# Nanobody mutations against a bacterial glyoxalase-family protein

The target is a bacterial glyoxalase/bleomycin resistance protein/dioxygenase.

Target sequence: MGWMDLTVKDAESVRDFYKDVVGWSATGLDMGGYEDFVMMPPGGGDTPAGGICHARGKNADVPPGWMIYITVADLEQSLERVTAMGGKLRGTIRGSATTGRFCFIEDPSGTVCGLYQSGSD

Starting nanobody, numbered sequentially along the chain: QVQLQESGGGLVQAGGSLRLSCAASGSISSNSAMGWYRQAPGKQREFVAISYVPRHDVAGSVKGRFTISRDNAKNTVYLQMNSLEPEDTAVYYCNVYTGSSQYWGQGTQVTVSA

All structures and binding effects here come from computation, not from measurement.

## Round 1: Tyr52Trp and Pro54Ile

Problem: How do Tyr52Trp and Pro54Ile, both in CDR2, affect the starting nanobody?

Solution: Predicted binding is much stronger, and both mutations are kept. The starting nanobody has no reliable placement on the target. Now Trp52 lies against target Trp3, Leu29, Asp36, Val38, Gly51 and Cys53, while Ile54 meets target Tyr69 and Phe102. Larger nonpolar side chains plausibly suit these mostly hydrophobic surfaces.

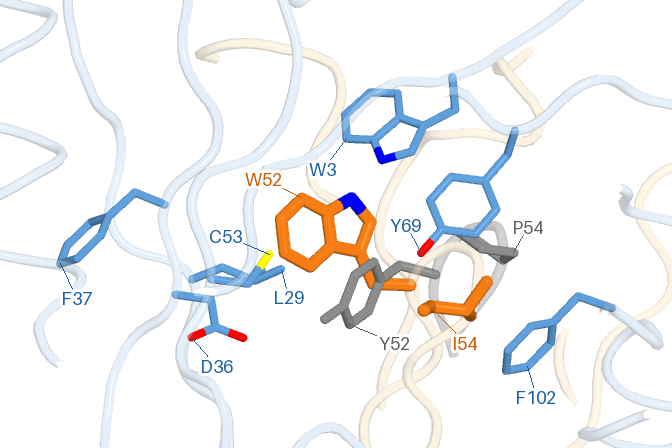
Tyr52Trp and Pro54Ile near target Trp3, Leu29, Tyr69 and Phe102, with old side chains gray, new ones orange and target residues blue. Throughout, dashed lines are the polar contacts of just the one model drawn; the text goes by what most predictions agree on, which may be fewer bonds.

## Round 2: Val53Phe and Tyr97Leu

Problem: What happens on adding Val53Phe in CDR2 and Tyr97Leu in CDR3?

Solution: Predicted affinity rises, making this the best design so far. Val53 touches only target Trp3, whereas Phe53 also reaches Tyr69 and Tyr116, an aromatic cluster that likely welcomes another ring. Leu97 keeps the tyrosine's contacts with target Thr27 and Leu29. Binder Arg70 gains backbone hydrogen bonds to target Thr98 and Thr99, though binder Arg55 loses a salt bridge to Asp36.

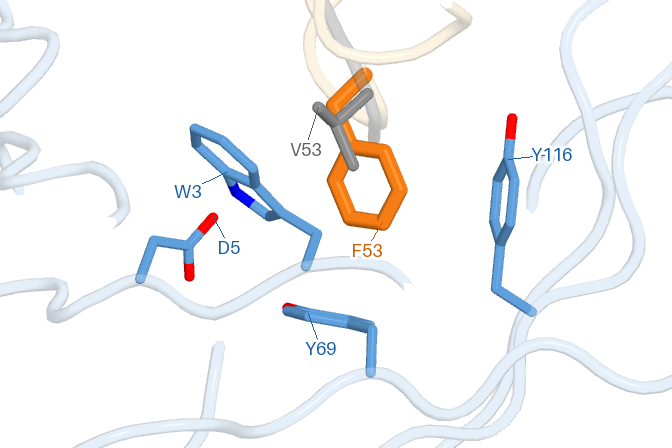
Val53Phe with target Trp3, Tyr69 and Tyr116.

## Round 3: Arg55His and Leu97Pro

Problem: How does the best design so far respond to Arg55His in CDR2 and Leu97Pro in CDR3?

Solution: Predicted binding is much weaker, so neither is kept. Arg55 forms a salt bridge with target Asp5, hydrogen-bonds to Thr7 and rests against Met31, Cys53 and Asn59. The shorter, mostly neutral histidine only hydrogen-bonds to Asp5. Pro97 loses target Thr27, and the binder shifts position.

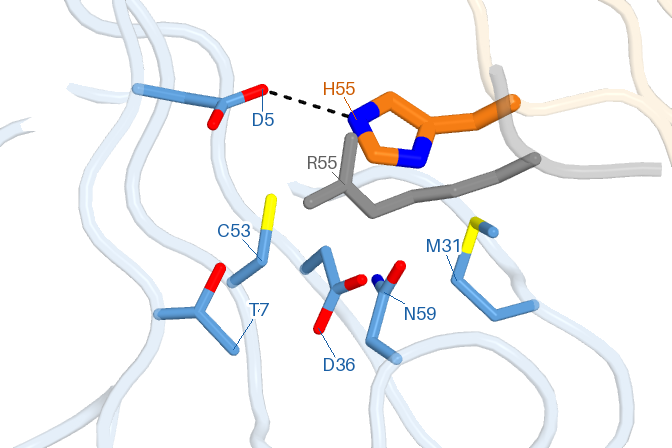
Arg55His with target Asp5, Thr7 and Asn59.

## Round 4: Trp52Tyr and Gly99Lys

Problem: What is the effect of Trp52Tyr together with Gly99Lys in CDR3?

Solution: The pair comes out far behind in the prediction and is dropped. Tyrosine keeps target Trp3, Leu29 and Val38 but loses Asp36, Gly51 and Cys53. Unlike the loosely touching glycine, Lys99 forms a salt bridge with target Asp46, which apparently cannot offset the smaller ring and binder Arg70's lost hydrogen bonds.

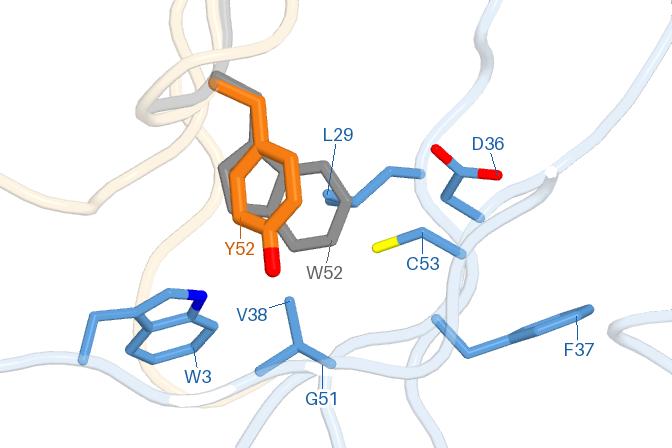
Trp52Tyr with target Trp3, Leu29, Asp36, Val38 and Cys53.

## Round 5: Ser30Ala, Ile54Leu, Leu97Ile and Gly99Tyr

Problem: How does Ser30Ala in CDR1 fare alongside Ile54Leu, Leu97Ile and Gly99Tyr?

Solution: Predicted affinity falls sharply, and the set is discarded. Ala30 slackens contact with target Tyr116, Ile97 loses Thr27, and binder framework residues Asn72 and Ala73 lose contacts. Yet Leu54 adds target Tyr116, and Tyr99 settles against Met40, Asp46 and Pro48. No single cause stands out.

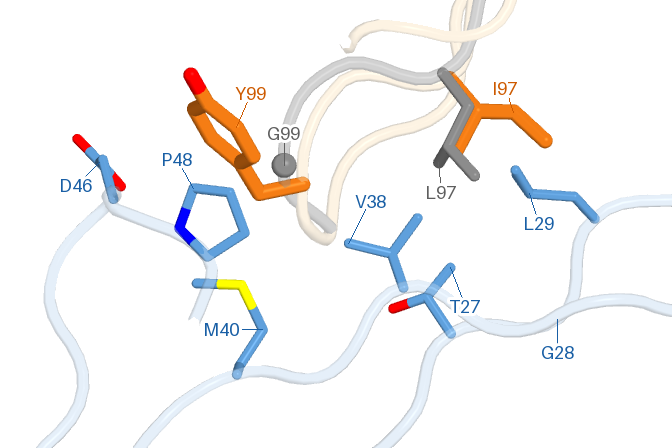
Gly99Tyr and Leu97Ile with target Thr27, Leu29, Met40, Asp46 and Pro48.

## Round 6: Phe53Glu and Asp57Tyr

Problem: What do Phe53Glu and Asp57Tyr do in CDR2?

Solution: The pair is predicted to be strongly deleterious and is set aside. Glu53 retains target Trp3 but loses Tyr69 and Tyr116, and a carboxylate probably suits this aromatic patch poorly. Tyr57 does reach target Met31 and Asn59, where aspartate has no lasting contact.

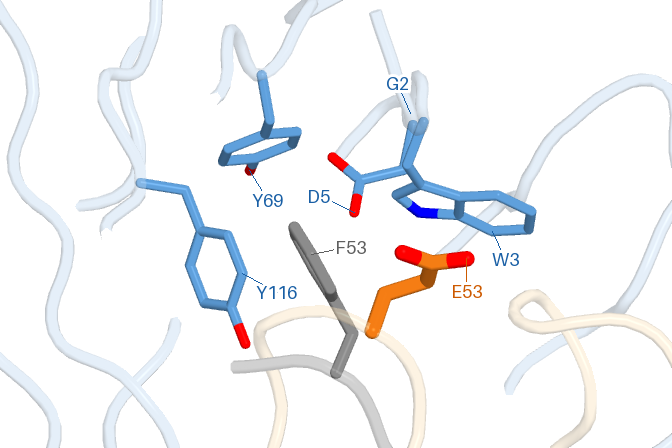
Phe53Glu with target Trp3, Asp5, Tyr69 and Tyr116.

## Round 7: Leu97Phe and Ser100Ile

Problem: How do Leu97Phe and Ser100Ile in CDR3 change the prediction?

Solution: Predicted affinity decreases, so the round 2 design stays. Phe97 adds target Val38 to Thr27 and Leu29. Ile100 presses against target Met40 and Asp46, where serine only brushes Thr27 and Met40. These gains do not explain the decline, though a nonpolar group beside the charged Asp46 may be costly.

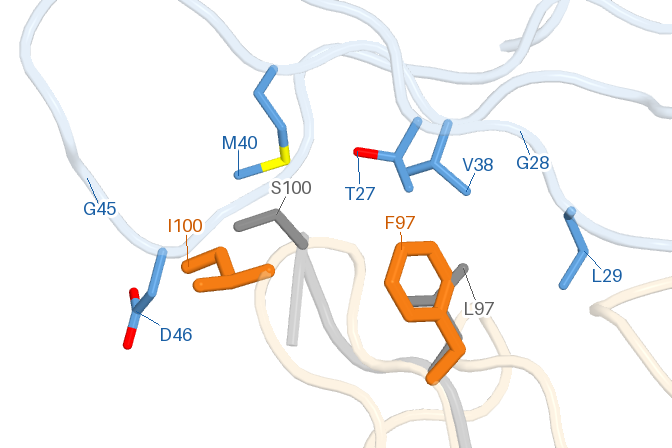
Leu97Phe and Ser100Ile with target Leu29, Val38, Met40 and Asp46.

## Round 8: Ile50Pro, Phe53Thr, Ile54Leu and Leu97Phe

Problem: What follows from Ile50Pro, Phe53Thr and Ile54Leu in CDR2, plus Leu97Phe?

Solution: Predicted binding is far weaker, and none is retained. The binder can no longer be placed reliably, so its new contacts are unknown. Proline might distort the backbone where Ile50 meets target Leu29 and Met31, and threonine removes the ring at binder position 53.

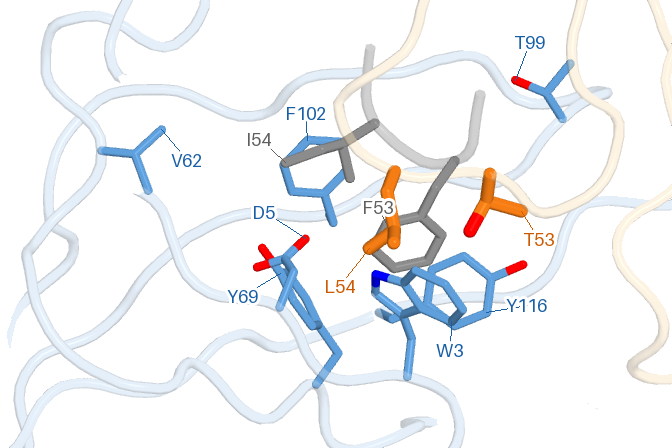
Ile54Leu and Phe53Thr with target Trp3, Tyr69, Phe102 and Tyr116.

## Round 9: Arg55Tyr and Leu97Phe

Problem: How does Arg55Tyr perform together with Leu97Phe?

Solution: This variant comes out far behind in the prediction and is not kept. Tyr55 touches and hydrogen-bonds to target Asp5 but gives up the salt bridge and arginine's other partners. Phe97 matches leucine's contacts, so losing the long, positive side chain is the likelier cause.

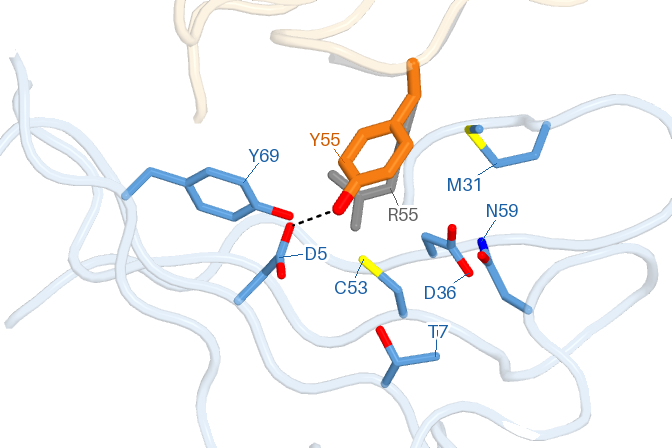
Arg55Tyr with target Asp5, Thr7 and Asn59.

## Round 10: Ser30Ile, Phe53Glu, Leu97Ile and Gly99Ser

Problem: What results from combining Ser30Ile, Phe53Glu, Leu97Ile and Gly99Ser?

Solution: Predicted affinity decreases greatly, and the set is dropped. The binder shifts: Ile30 leaves target Tyr116, Glu53 keeps only Trp3, and Ile97 trades Leu29 for Val38 and Met40. Ser99 hydrogen-bonds to the target's backbone at Gly44 and Gly45, which seemingly cannot replace the lost aromatic packing.

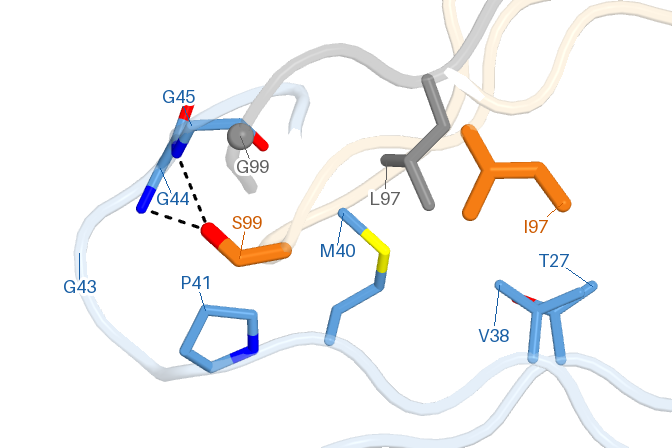
Gly99Ser and Leu97Ile with target Thr27, Val38, Met40, Gly44 and Gly45, with the old binder laid onto the new pose.

## Round 11: Ser30Ile, His56Ile, Asp57Gly and Leu97Phe

Problem: How do His56Ile and Asp57Gly in CDR2 fare with Ser30Ile and Leu97Phe?

Solution: Predicted binding is stronger, and all four enter the best design so far. Ile30 offers target Tyr116 a more hydrophobic partner than serine, and Phe97 extends to Val38. Ile56 gives up histidine's contact with target Thr99 and, like Gly57, only grazes Met31. Binder Ser100 gains a hydrogen bond to target Asp46, while binder Tyr37 loses Asp30. Phe97 also appears in weaker variants, so it cannot simply take the credit.

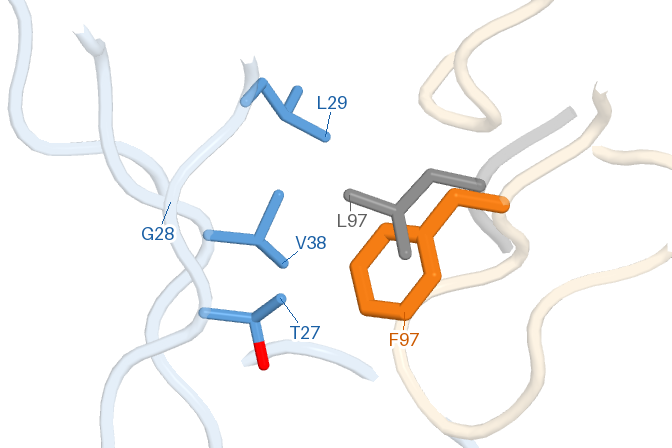
Leu97Phe with target Thr27, Leu29 and Val38.

## Round 12: Phe53Val and Gly99Ser

Problem: What do Phe53Val and Gly99Ser do to the round 11 design?

Solution: Predicted affinity falls steeply, and both are discarded. Ser99 gains a hydrogen bond to the backbone of target Asp46, but Val53 is apparently too short to reach Tyr69 and Tyr116. Binder Arg70 also loses its hydrogen bonds to target Thr98 and Thr99.

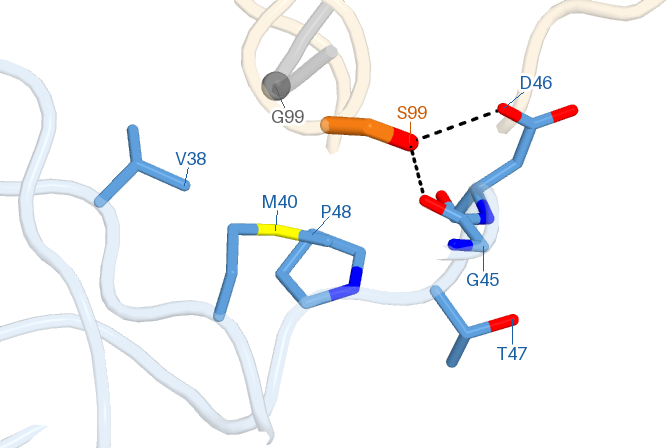
Gly99Ser with target Val38, Met40, Asp46 and Pro48.

## Round 13: Trp52Leu and Thr98Ile

Problem: What is the effect of Trp52Leu with Thr98Ile in CDR3?

Solution: The pair is predicted to be deleterious and is not kept. Leu52 covers only target Trp3 and Leu29, suggesting that this site needs breadth as well as hydrophobicity. Ile98 sits more firmly against target Asp46 than threonine does, but the binder's framework loses hydrogen bonds to target Thr98.

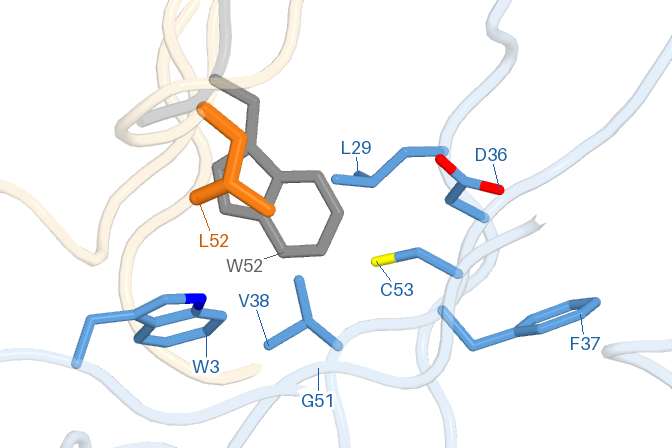
Trp52Leu with target Trp3, Leu29, Asp36, Val38 and Cys53.

## Round 14: Phe53Glu and Ser100Arg

Problem: How does Phe53Glu fare when paired with Ser100Arg?

Solution: Predicted binding is weaker, so both are dropped. Glu53 hydrogen-bonds to target Trp3 but loses Tyr69 and Tyr116, and its charge lies near Asp5, which probably repels it. Arg100 trades serine's hold on target Asp46 for packing around Met40 and hydrogen bonds to the backbone of Pro41 and Gly45.

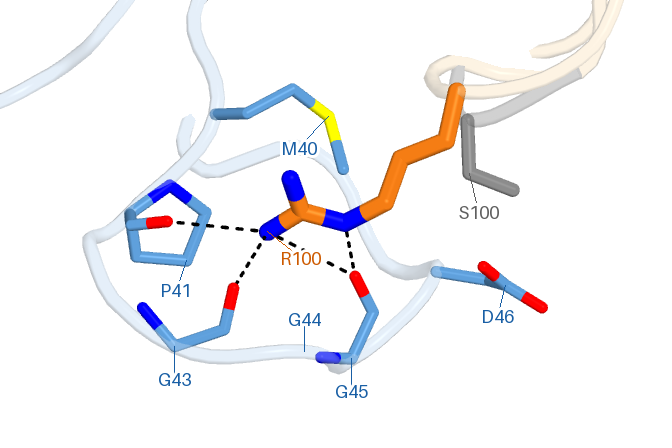
Ser100Arg with target Met40, Pro41, Gly45 and Asp46.

## Round 15: Ile30Leu and Ile54Phe

Problem: What comes of Ile30Leu and Ile54Phe?

Solution: The pair is predicted to be roughly neutral, and the best design so far stands. Leu30 still meets target Tyr116, while Phe54 adds Val62 to Tyr69 and Phe102. Both sites seem to tolerate another hydrophobic shape.

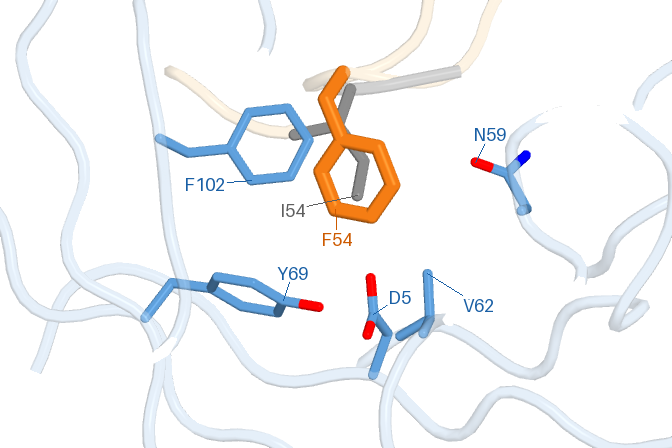
Ile54Phe with target Val62, Tyr69 and Phe102.

## Round 16: Asn31Ser and Val58Phe

Problem: What changes with Asn31Ser in CDR1 and Val58Phe in CDR2?

Solution: Predicted affinity is about the same, and neither is adopted. Ser31 touches target Trp3 as asparagine does, and Phe58, like valine, merely skims Met31 and Gly32. Some framework contacts with target Thr98 and Thr99 disappear without evident cost.

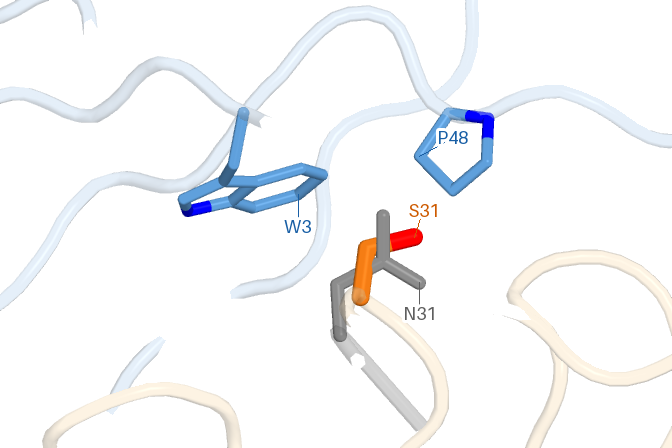
Asn31Ser with target Trp3 and Pro48.

## The final design

The round 11 design is the best overall, with a confidently modelled interface and much stronger predicted binding than the start. It carries Ser30Ile, Tyr52Trp, Val53Phe, Pro54Ile, His56Ile, Asp57Gly and Tyr97Phe.

Final sequence: QVQLQESGGGLVQAGGSLRLSCAASGSISINSAMGWYRQAPGKQREFVAISWFIRIGVAGSVKGRFTISRDNAKNTVYLQMNSLEPEDTAVYYCNVFTGSSQYWGQGTQVTVSA

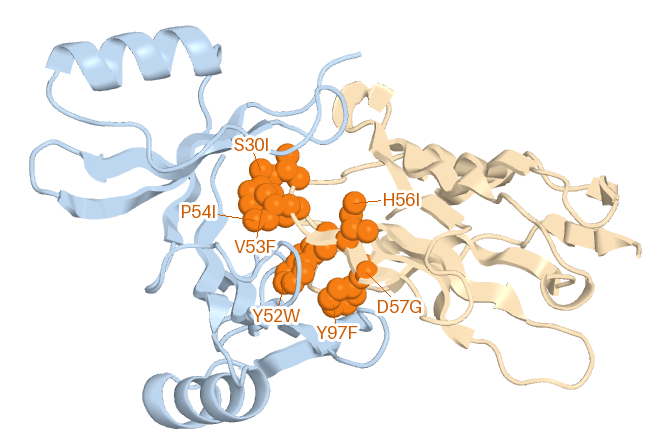
The whole final complex, with the target pale blue, the binder pale orange and side chains that differ from the start as orange spheres.

## What this target wants from a binder

Because mutations always come in groups, preferences at single positions are inferences. The predictions favor an interface centered on CDR2: broad Trp52 across target Trp3, Leu29 and Val38; aromatic Phe53 against Trp3, Tyr69 and Tyr116; hydrophobic Ile or Phe at 54 against Tyr69 and Phe102; and positive Arg55 beside Asp5.

Around this core, they favor Ile or Leu at binder position 30 by target Tyr116, Ile50 and Phe97 over Leu29, and small, polar Ser100 by Asp46. Binder framework residues 70 to 73 add support near target Thr98, Thr99 and Ser120.

They disfavor smaller side chains at binder positions 52 and 53, an acid at 53, and loss of arginine at 55. Variants with proline at 50 or 97, or with Gly99 replaced, also fall behind in the prediction, though always alongside other likely causes.